# Shaping a Nanobody Against a Dephospho-CoA Kinase/Protein Folding Accessory Domain-Containing Protein

The target was a dephospho-CoA kinase/protein folding accessory domain-containing protein from Eubacteriales, possibly just one domain of it.

Target sequence: MQGVERHKVRLLPHCEEWKEEFEEVKKQLKEIFGDNVNYIQHVGSTSISGIYAKPILDIAIVLKSFEDMNIEGMKKAGYDYCGTQNNKKNRYLFVLRGEGEISLRHIHCYESNNVDFYFVTRFRDFLNEHKEYAKEYSDLKISLAKQYPDDRNTYTDKKESFVRMIYQKIDSGKYKGDIIK

The starting binder was a 125-residue nanobody: QVQLQESGGGLVQAGGSLRLSCAASGGTSRIYIMGWFRQAPGKEREFVAASVWILGMTYYADSVRGRFTISRDNAKNTVYLEMNSLKPEDTAVYYCAATGTRGGNPPEPEDYDFWGQGTQVTVSS

Predicted structure:
């Protein structure tokens, strides 16, 4: 991954090497977490064909149990353990960083019942199946990156209405995406 | 701020049915999960059922599966709990709850950000 500095916004066109890196990291995560793994999925904008994305690899991993989560194995692999997100105990984050606090990979760990896994995977699948909405999303991100190059929080907030509109279209019952383990 | 209002509670004979409603207002575009919990006197609050608002997924406690049905009306920002084959052990205060974030574990009460005041359901022998 090319990475992005903390708090910055930088977009690149879709890069086929991102999928290859995902497959390498998926193998590593299976070794670290072993039989505790239910699912490992490439998510976020780098998993959507033909769109601009921040060059940070987002991976969703669903674990059977957080009691057996191999935090030390992740640290030995070079990841920072960032703890729970928004003080919720059902989602943890690991970050691989490069030189200068650059984010390269975000590993989102979920419990088996966490519904966010379905939000992120169905969002990916919908945009990969609907190029018109993928283009709209890409154009929106490009515009916001120009307006807020140093303000990742506002960039993320301004995308939320588009993201929710996509979820409402999935809710109309038009999609039956399967999750690939 | 999201506000939740329950209705439809009451007294019913064992084997009977009730329908609870929970109307959401005040920033409902932020709701992702709506759920029902219940608390009997002297017991901890327990999960009953939940609907993942946008995705149409439903979750049930084992004790109510097959007897209770959660449904929603997006136009009214309302969820319903249809309770059939009621038993005396279903007697409790029923609380509606909602998440303000996309993440969450539907059975976990700590994951819910907004709570209603509750409605009493009493099932007589």
């Amino acid at each position: 991954m090319q990475g992005v500095e903390r708090h910055k916004v930088r977009l690149l066109p879709h890069c086929e090497e991102w999928k290859e890196e995902f497959e390498e990291v998926k193998k590593q995560l299976k070794e670290i977490f072993g039989d505790n793994v239910n699912y490992i999925q490439h998510v976020g904008s780098t998993s959507i064909s033909g769109i601009y994305a921040k060059p940070i690899l987002d991976i969703a991993i669903v674990l059977k149990s957080f009691e057996d989560m191999n935090i030390e194995g992740m640290k030995k692999a070079g990841y920072d353990y960032c703890g729970t997100q928004n003080n919720k105990k059902n989602r943890y984050l690991f970050v691989l960083r490069g030189e200068g606090e650059i984010s390269l990979r975000h590993i989102h760990c979920y419990e088996s019942n966490n519904v966010d896994f379905y939000f992120v995977t169905r969002f990916r699948d919908f945009l990969n199946e609907h190029k018109e909405y993928a283009k709209e999303y890409s154009d929106l991100k490009i515009s916001l990156a120009k307006q807020y190059p140093d303000d990742r929080n506002t960039y993320t907030d301004k995308k939320e209405s588009f993201v929710r509109m996509i979820y409402q279209k999935i809710d109309s019952g038009k999609y039956k995406g399967d999750i690939i383990k | 701020q999201v506000q939740l209002q329950e209705s439809g509670g009451g007294l019913v004979q064992a084997g009977g049915s009730l329908r609870l409603s929970c109307a959401a207002s005040g920033g409902t575009s932020r709701i992702y999960i709506m759920g029902w919990f219940r608390q009997a006197p002297g017991k901890e609050r327990e999960f009953v059922a939940a609907s993942v608002w946008i995705l149409g997924m439903t979750y049930y406690a084992d004790s109510v599966r097959g007897r209770f049905t959660i449904s929603r009306d997006n136009a009214k920002n309302t969820v319903y709990l249809e309770m059939n084959s009621l038993k005396p052990e279903d007697t409790a205060v029923y609380y509606c709850a909602a998440t303000g974030t996309r993440g969450g574990n539907p059975p976990e009460p700590e994951d819910y950000d907004f709570w209603g005041q509750g409605t009493q359901v009493t099932v007589s022998s």

The site spanned a helical surface, including target Val115, Tyr118, Phe119, Arg164 and Tyr167, and the neighbouring loop around Asn113. Numbering runs sequentially along each chain rather than following an antibody scheme.

All structures and binding effects here were computed, and none were measured. Each step mutated the baseline, the best design so far, and was compared with it. Mutations were discarded unless noted.

## Step 1: I54V, R102P and G103R

Binder Ile54, in CDR2, lay against target Phe119 and Tyr167. In CDR3, Arg102 touched the same rings, hydrogen-bonded to Tyr167 and formed a salt bridge with target Asp116, while Gly103 made little contact. As far as predicted binding went, the trio was beneficial, and it became the baseline.

Val54 additionally reached target Ile170 and made a backbone hydrogen bond to Asp171. Pro102 kept the ring contacts, Arg103 rested against Asp116, and binder Gly104 gained a backbone bond to that aspartate. A snugger fit may have outweighed the lost salt bridge, though no single mutation could be credited.

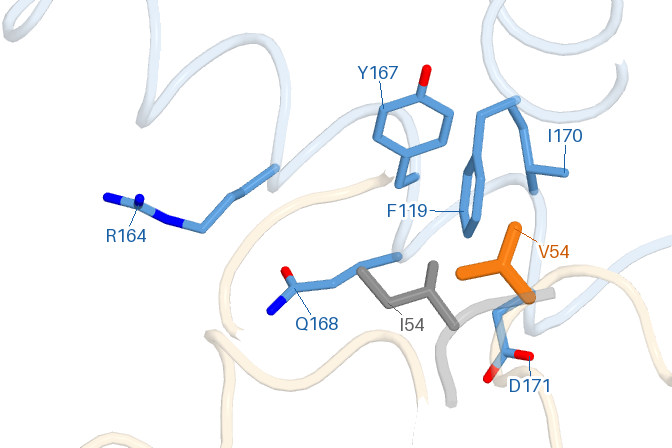
I54V beside target Phe119, Tyr167, Ile170 and Asp171, with the old side chain gray, the new one orange and target residues blue. Only one of the repeated predictions is pictured each time, with dashes for its possible hydrogen bonds; the text follows the consensus of the predictions, so the two can differ.

## Step 2: N105Q

Binder Asn105, in CDR3, sat against target Asn113. Put simply, N105Q was predicted to make the binder stick far less tightly.

Gln105 touched target Asn90 and Asn114 instead, and binder Val54 lost its bond to Asp171. The extra methylene perhaps shifted the binder's seating.

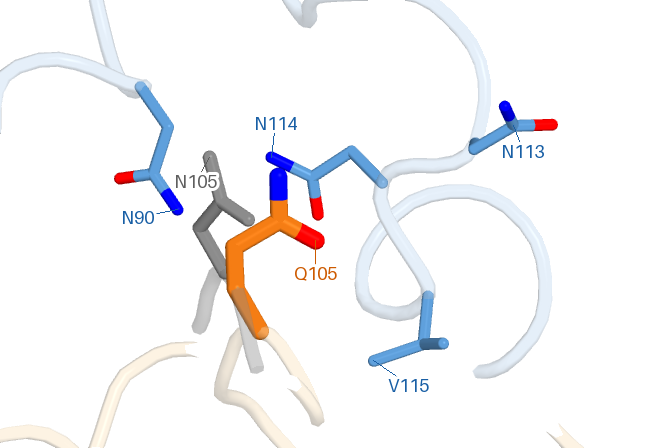
N105Q near target Asn90, Asn113 and Asn114.

## Step 3: Y32D and P102L

Binder Tyr32, in CDR1, and Pro102 both covered target Phe119 and Tyr167. Following these mutations, the target was expected to be bound far worse than by the baseline.

No reliable binding arrangement emerged. Aspartate is costly to bury against aromatic rings, and leucine lacks proline's rigidity, so either could have been responsible.

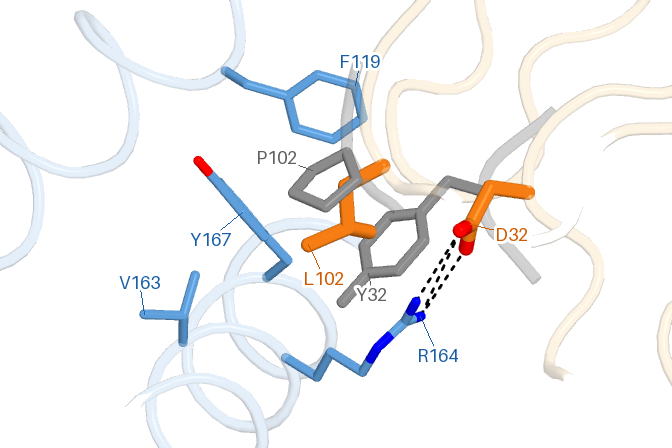
P102L and Y32D near target Phe119 and Tyr167.

## Step 4: N105K

This mutation put a positive charge on binder residue 105, where asparagine touched target Asn113. In the model, N105K appeared to impair binding.

Lys105 retained that contact, reached target Asn90 and Asn114, and formed a salt bridge with Glu111. The contacts did not explain the decline, although an exposed salt bridge often barely repays the cost of immobilizing a lysine.

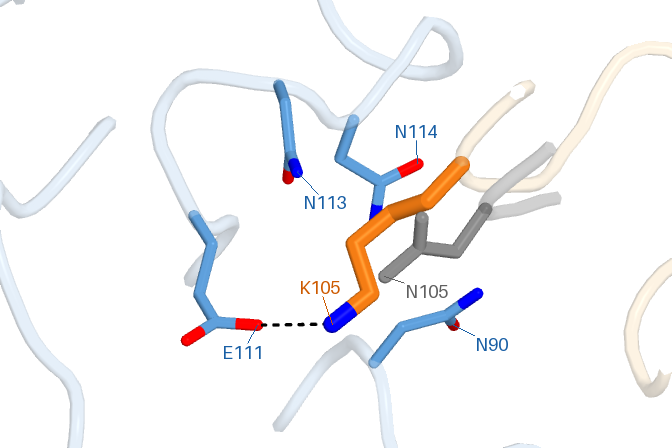
N105K among target Asn90, Glu111, Asn113 and Asn114.

## Step 5: Y32M and G104H

Binder Tyr32 met target Phe119 and Tyr167, while the backbone of Gly104 hydrogen-bonded to target Asn114, Val115 and Asp116. Where both mutations were made, predicted affinity fell steeply.

The complex could not be modelled with confidence. Histidine may have crowded the close backbone approach, or methionine may have replaced the flat ring poorly.

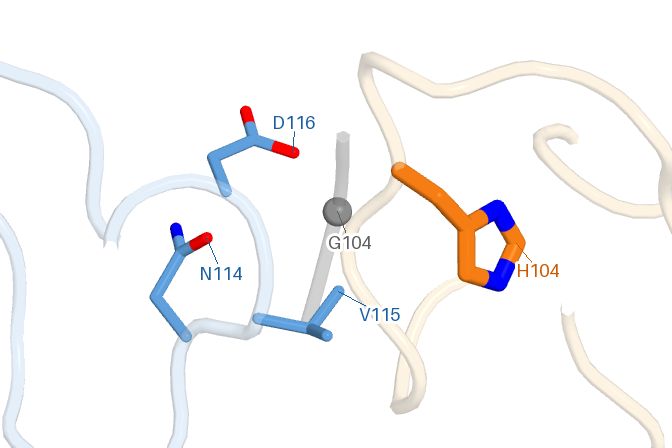
G104H beside target Asn114, Val115 and Asp116.

## Step 6: P102F

Binder Pro102 nestled against target Phe119 and Tyr167. For computed binding, P102F was strongly detrimental.

Phe102 touched both rings and Arg164 as well, so lost contact was no explanation. Proline's restraint on the CDR3 backbone may have mattered more than added surface.

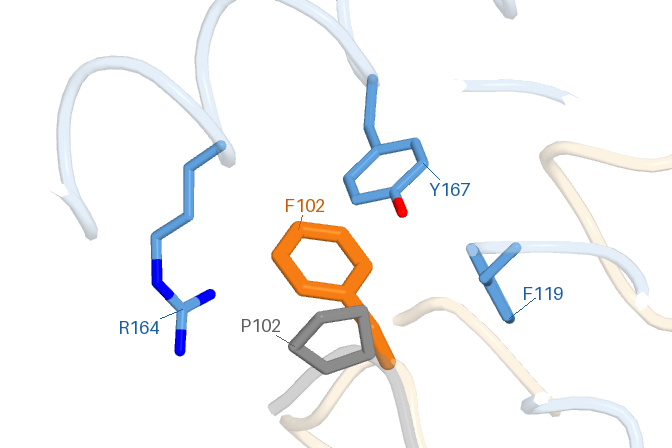
P102F with target Phe119, Arg164 and Tyr167.

## Step 7: Y32H and G104A

These mutations shrank the binder ring facing target Phe119 and Tyr167 and added a methyl to the glycine bonded to target residues 114–116. The pair was predicted to make the binder stick far less tightly.

No dependable placement was found. Even alanine might have obstructed the backbone bonds, but the smaller, more polar His32 was an equally possible cause.

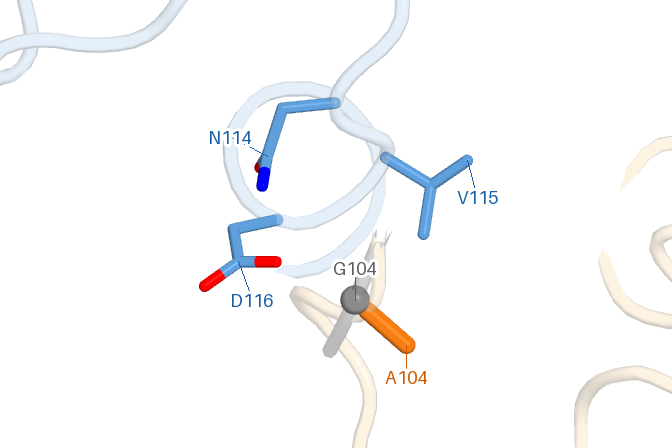
G104A, laid onto the earlier design's pose, beside target Asn114, Val115 and Asp116.

## Step 8: M57L and R103G

Binder Met57, in CDR2, leaned on target Tyr118, and Arg103 on target Asp116. After these mutations, the target was expected to be bound much worse than by the baseline.

Leu57 kept the Tyr118 contact, whereas Gly103 only grazed the surface, and binder Val52 lost target Val115. Removing arginine may have cost both contact and loop stiffness, though this step could not separate the mutations.

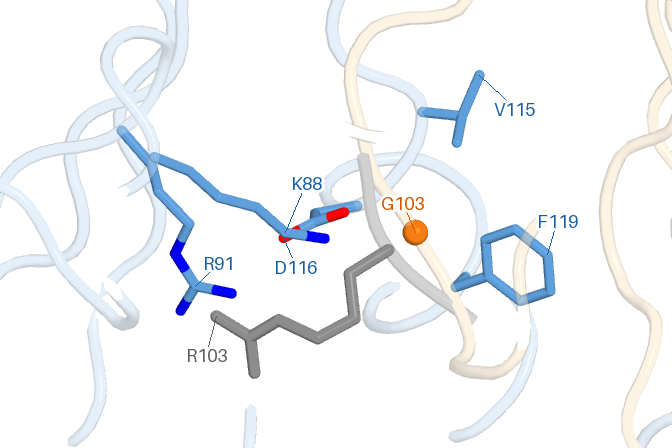
R103G near target Val115, Asp116 and Phe119.

## Step 9: Y59F, P102S and N105S

Binder Tyr59, in CDR2, touched target Val115, Pro102 touched Phe119 and Tyr167, and Asn105 touched Asn113. Together, the mutations appeared to impair modelled binding.

Phe59 and Ser105 kept their partners, and Ser105 added a hydrogen bond to the backbone of target Asn114, but Ser102 left the aromatic rings. CDR1 gained hydrogen bonds while binder Val54 and Gly104 lost some, suggesting an unfavourable shift across the site.

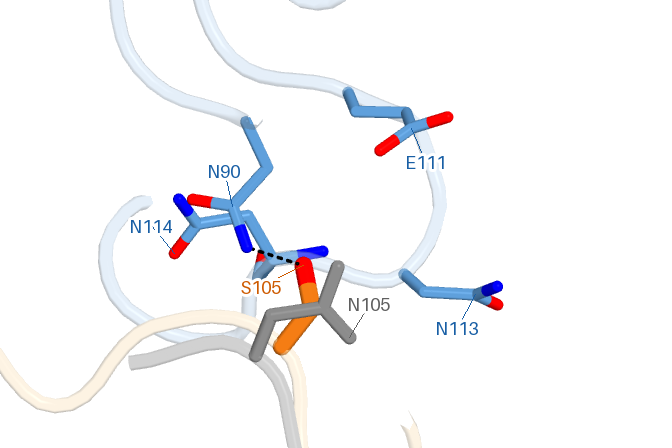
N105S near target Asn113 and Asn114.

## Step 10: M57K

Binder Met57 rested on target Tyr118. With M57K, predicted affinity was essentially preserved, and the baseline stayed unchanged.

Lys57 also contacted Tyr118. Its hydrocarbon stem probably stood in for methionine, with the charge left in solvent.

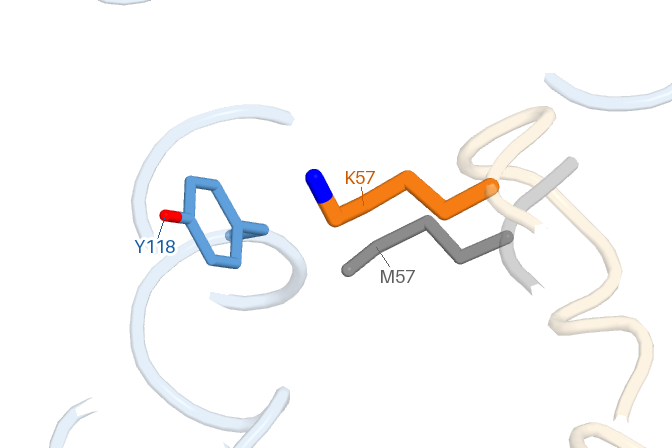
M57K beside target Tyr118.

## Step 11: P102Y

This mutation replaced the binder proline lying against target Phe119 and Tyr167. As far as predicted binding went, P102Y was highly detrimental.

Tyr102 kept both partners and reached target Val163, but binder Val54 lost its bond to Asp171. As with phenylalanine, greater bulk and a freer backbone plausibly disturbed the fit.

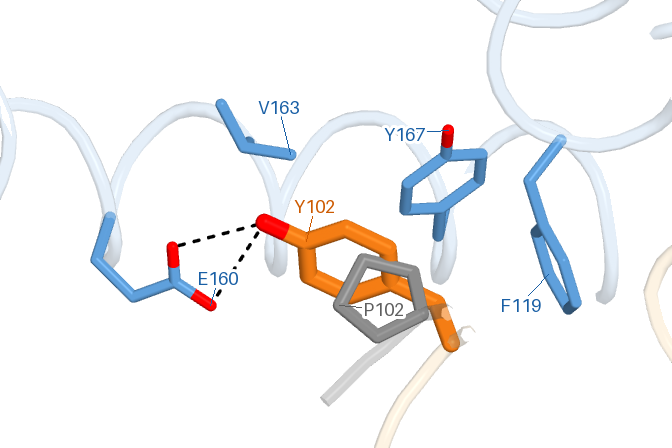
P102Y among target Phe119, Val163 and Tyr167.

## Step 12: V54I and E110D

Binder Val54 contacted target Phe119, Tyr167, Ile170 and Asp171, while Glu110, in CDR3, merely brushed target Lys89. Put simply, the pair was predicted to loosen the binder's hold.

Ile54 kept the rings but lost Ile170 and Asp171, bonding instead to the backbone of target Ser172. Asp110 remained peripheral. This suggested, without proving, that valine fitted better.

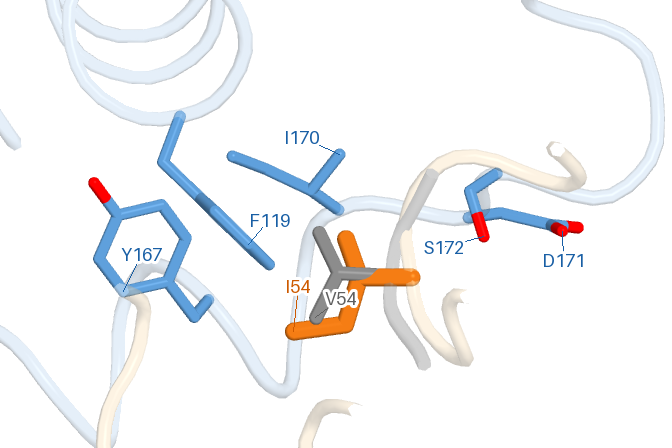
V54I with target Phe119, Tyr167, Ile170, Asp171 and Ser172.

## Step 13: S29Y and W53Y

Binder Ser29, in CDR1, scarcely reached target Arg164. Trp53, in CDR2, lay against target Gln168 and Asp171, hydrogen-bonding to the latter. Following these mutations, the target was expected to be bound worse than by the baseline.

Tyr29 added little. Tyr53 held Asp171 but lost Gln168, and neighbouring Val54 lost its backbone bond. The smaller ring may have covered this helix less well.

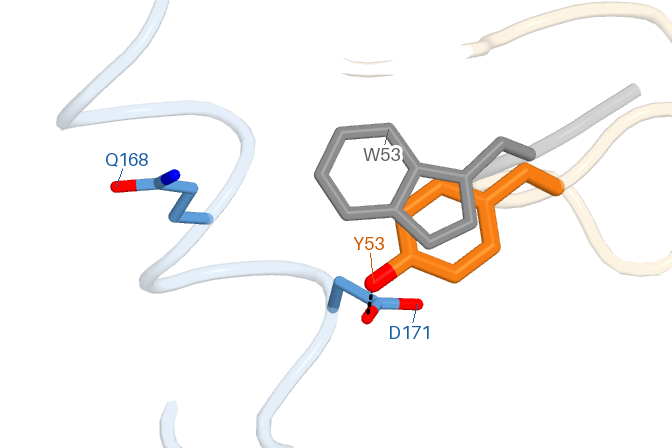
W53Y beside target Gln168 and Asp171.

## Step 14: G104R

Binder Gly104 hydrogen-bonded through its backbone to target Asn114, Val115 and Asp116. In the computation, G104R appeared to impair binding severely.

No trustworthy complex resulted, as with histidine and alanine, but here the position changed alone. The loop probably needed glycine's small size or unusual backbone angles.

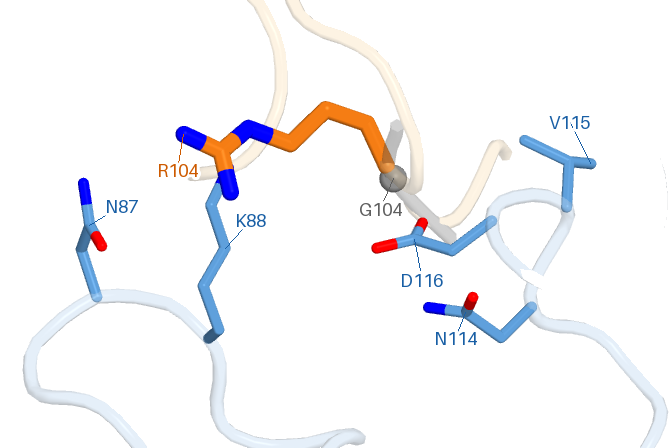
G104R, laid onto the earlier design's pose, near target Asn114, Val115 and Asp116.

## Step 15: R30L and L55V

Binder Arg30, in CDR1, sat near the like charge of target Arg164, and Leu55, in CDR2, touched target Tyr118 and Phe119. Where both were mutated, predicted affinity climbed, and the pair was carried forward.

Leu30 settled against target Tyr167 and Gln168, Val55 kept both aromatic partners, and binder Asp111 gained a salt bridge with target Lys88. Trading repulsion for nonpolar contact was a plausible reason, although neither mutation was tested alone.

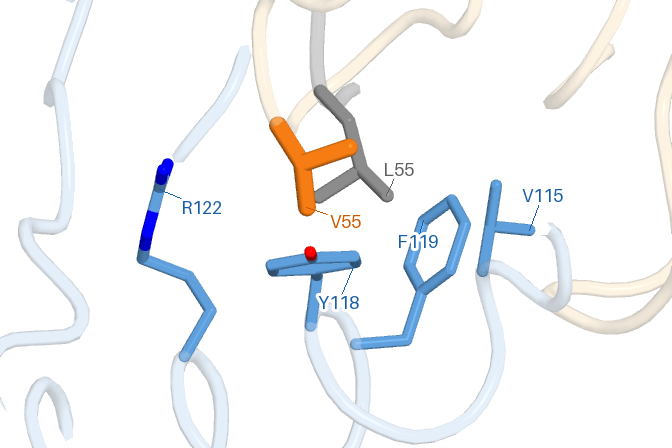
L55V near target Tyr118, Phe119 and Arg122.

## Step 16: G104N, N105T and D111S

In the binder's CDR3, Gly104 bonded to target Val115 and Asp116. Asn105 now touched target Asn90 and Asn113 and hydrogen-bonded to Glu111, while Asp111 paired with target Lys88. For predicted binding, these mutations were very detrimental.

The binder could not be placed reliably. Losing glycine might have sufficed, given step 14, but the other mutations could have contributed.

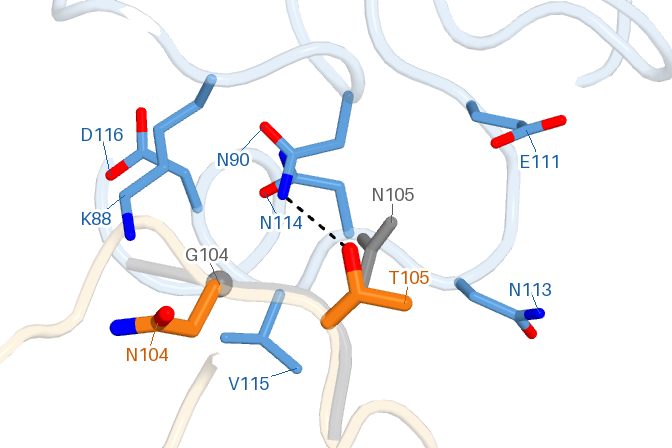
N105T and G104N near target Glu111, Asn113, Val115 and Asp116.

## Step 17: M57L

Binder Met57 still leaned on target Tyr118. On its own, M57L was predicted to make the binder stick more tightly, and it joined the baseline.

Leu57 touched both Tyr118 and target Ile179. Its branched tip apparently bridged the two, which unbranched methionine and lysine had not done. This pointed to R103G as the liability in step 8, although the baseline had since changed.

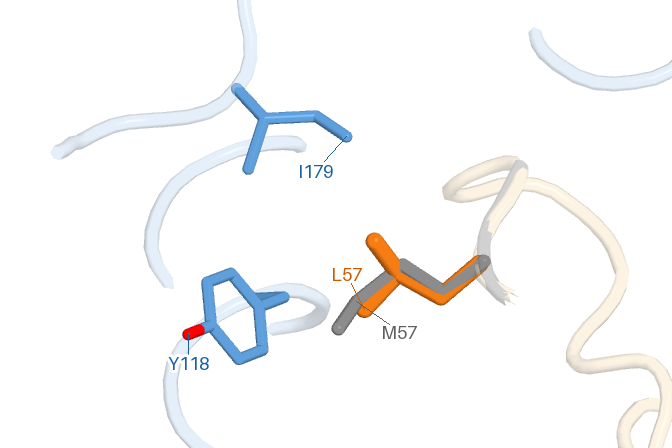
M57L with target Tyr118 and Ile179.

## Step 18: L30Q, P106S and D111H

Binder Leu30 lay against target Tyr167 and Gln168. In CDR3, Pro106 touched target Val115, while Asp111 now only skimmed target Lys88 and Asn90. After these mutations, the target was expected to be bound far worse than by the baseline.

No credible arrangement emerged. Making two nonpolar contacts polar may have been costly, but the individual effects remained unknown.

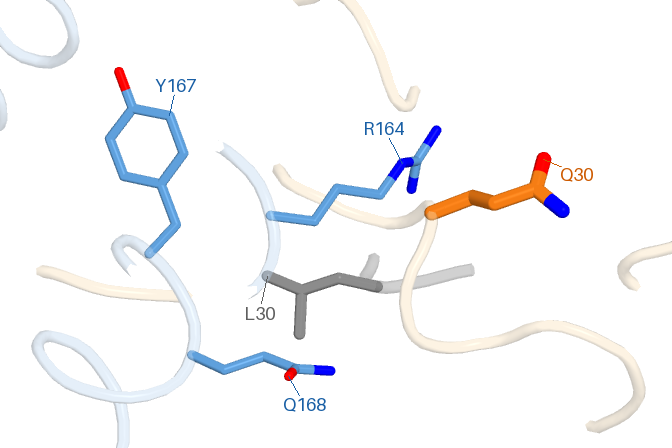
L30Q, laid onto the earlier design's pose, near target Arg164, Tyr167 and Gln168.

## The final design and what the target favored

The best design came from step 17 and carried R30L, I54V, L55V, M57L, R102P and G103R. Its interface was modelled confidently, and it was predicted to bind far better than the start.

Final sequence: QVQLQESGGGLVQAGGSLRLSCAASGGTSLIYIMGWFRQAPGKEREFVAASVWVVGLTYYADSVRGRFTISRDNAKNTVYLEMNSLKPEDTAVYYCAATGTPRGNPPEPEDYDFWGQGTQVTVSS

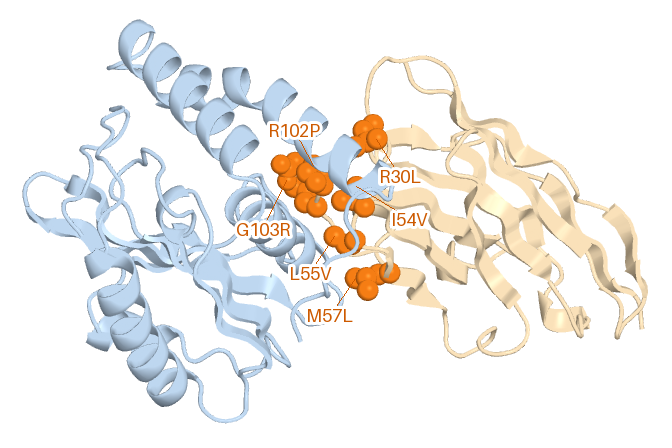
The whole final complex, with the target pale blue, the binder pale orange and side chains that differ from the start as orange spheres.

The predictions favored compact nonpolar side chains around the target's aromatic patch. Binder Val54 and Pro102, alongside Tyr32, covered target Phe119 and Tyr167. Val55 and Leu57 met target Tyr118, with Leu57 reaching Ile179, and Leu30 replaced a positive charge near target Arg164. Binder Val52, Tyr59 and Pro106 surrounded target Val115.

At the polar edge, the predictions favored binder Gly104 for backbone bonds to target residues 114–116, Asn105 against Asn113 and, less certainly, Arg103 against Asp116. Framework Arg72 supplied a salt bridge to target Asp171.

The changes to avoid in the binder were a side chain at 104, aromatic bulk at 102 and longer residues at 105. Replacing Tyr32 also looked risky, though it was never tested alone. Overall, predicted binding seemed to depend more on close fit and loop shape than on added contacts.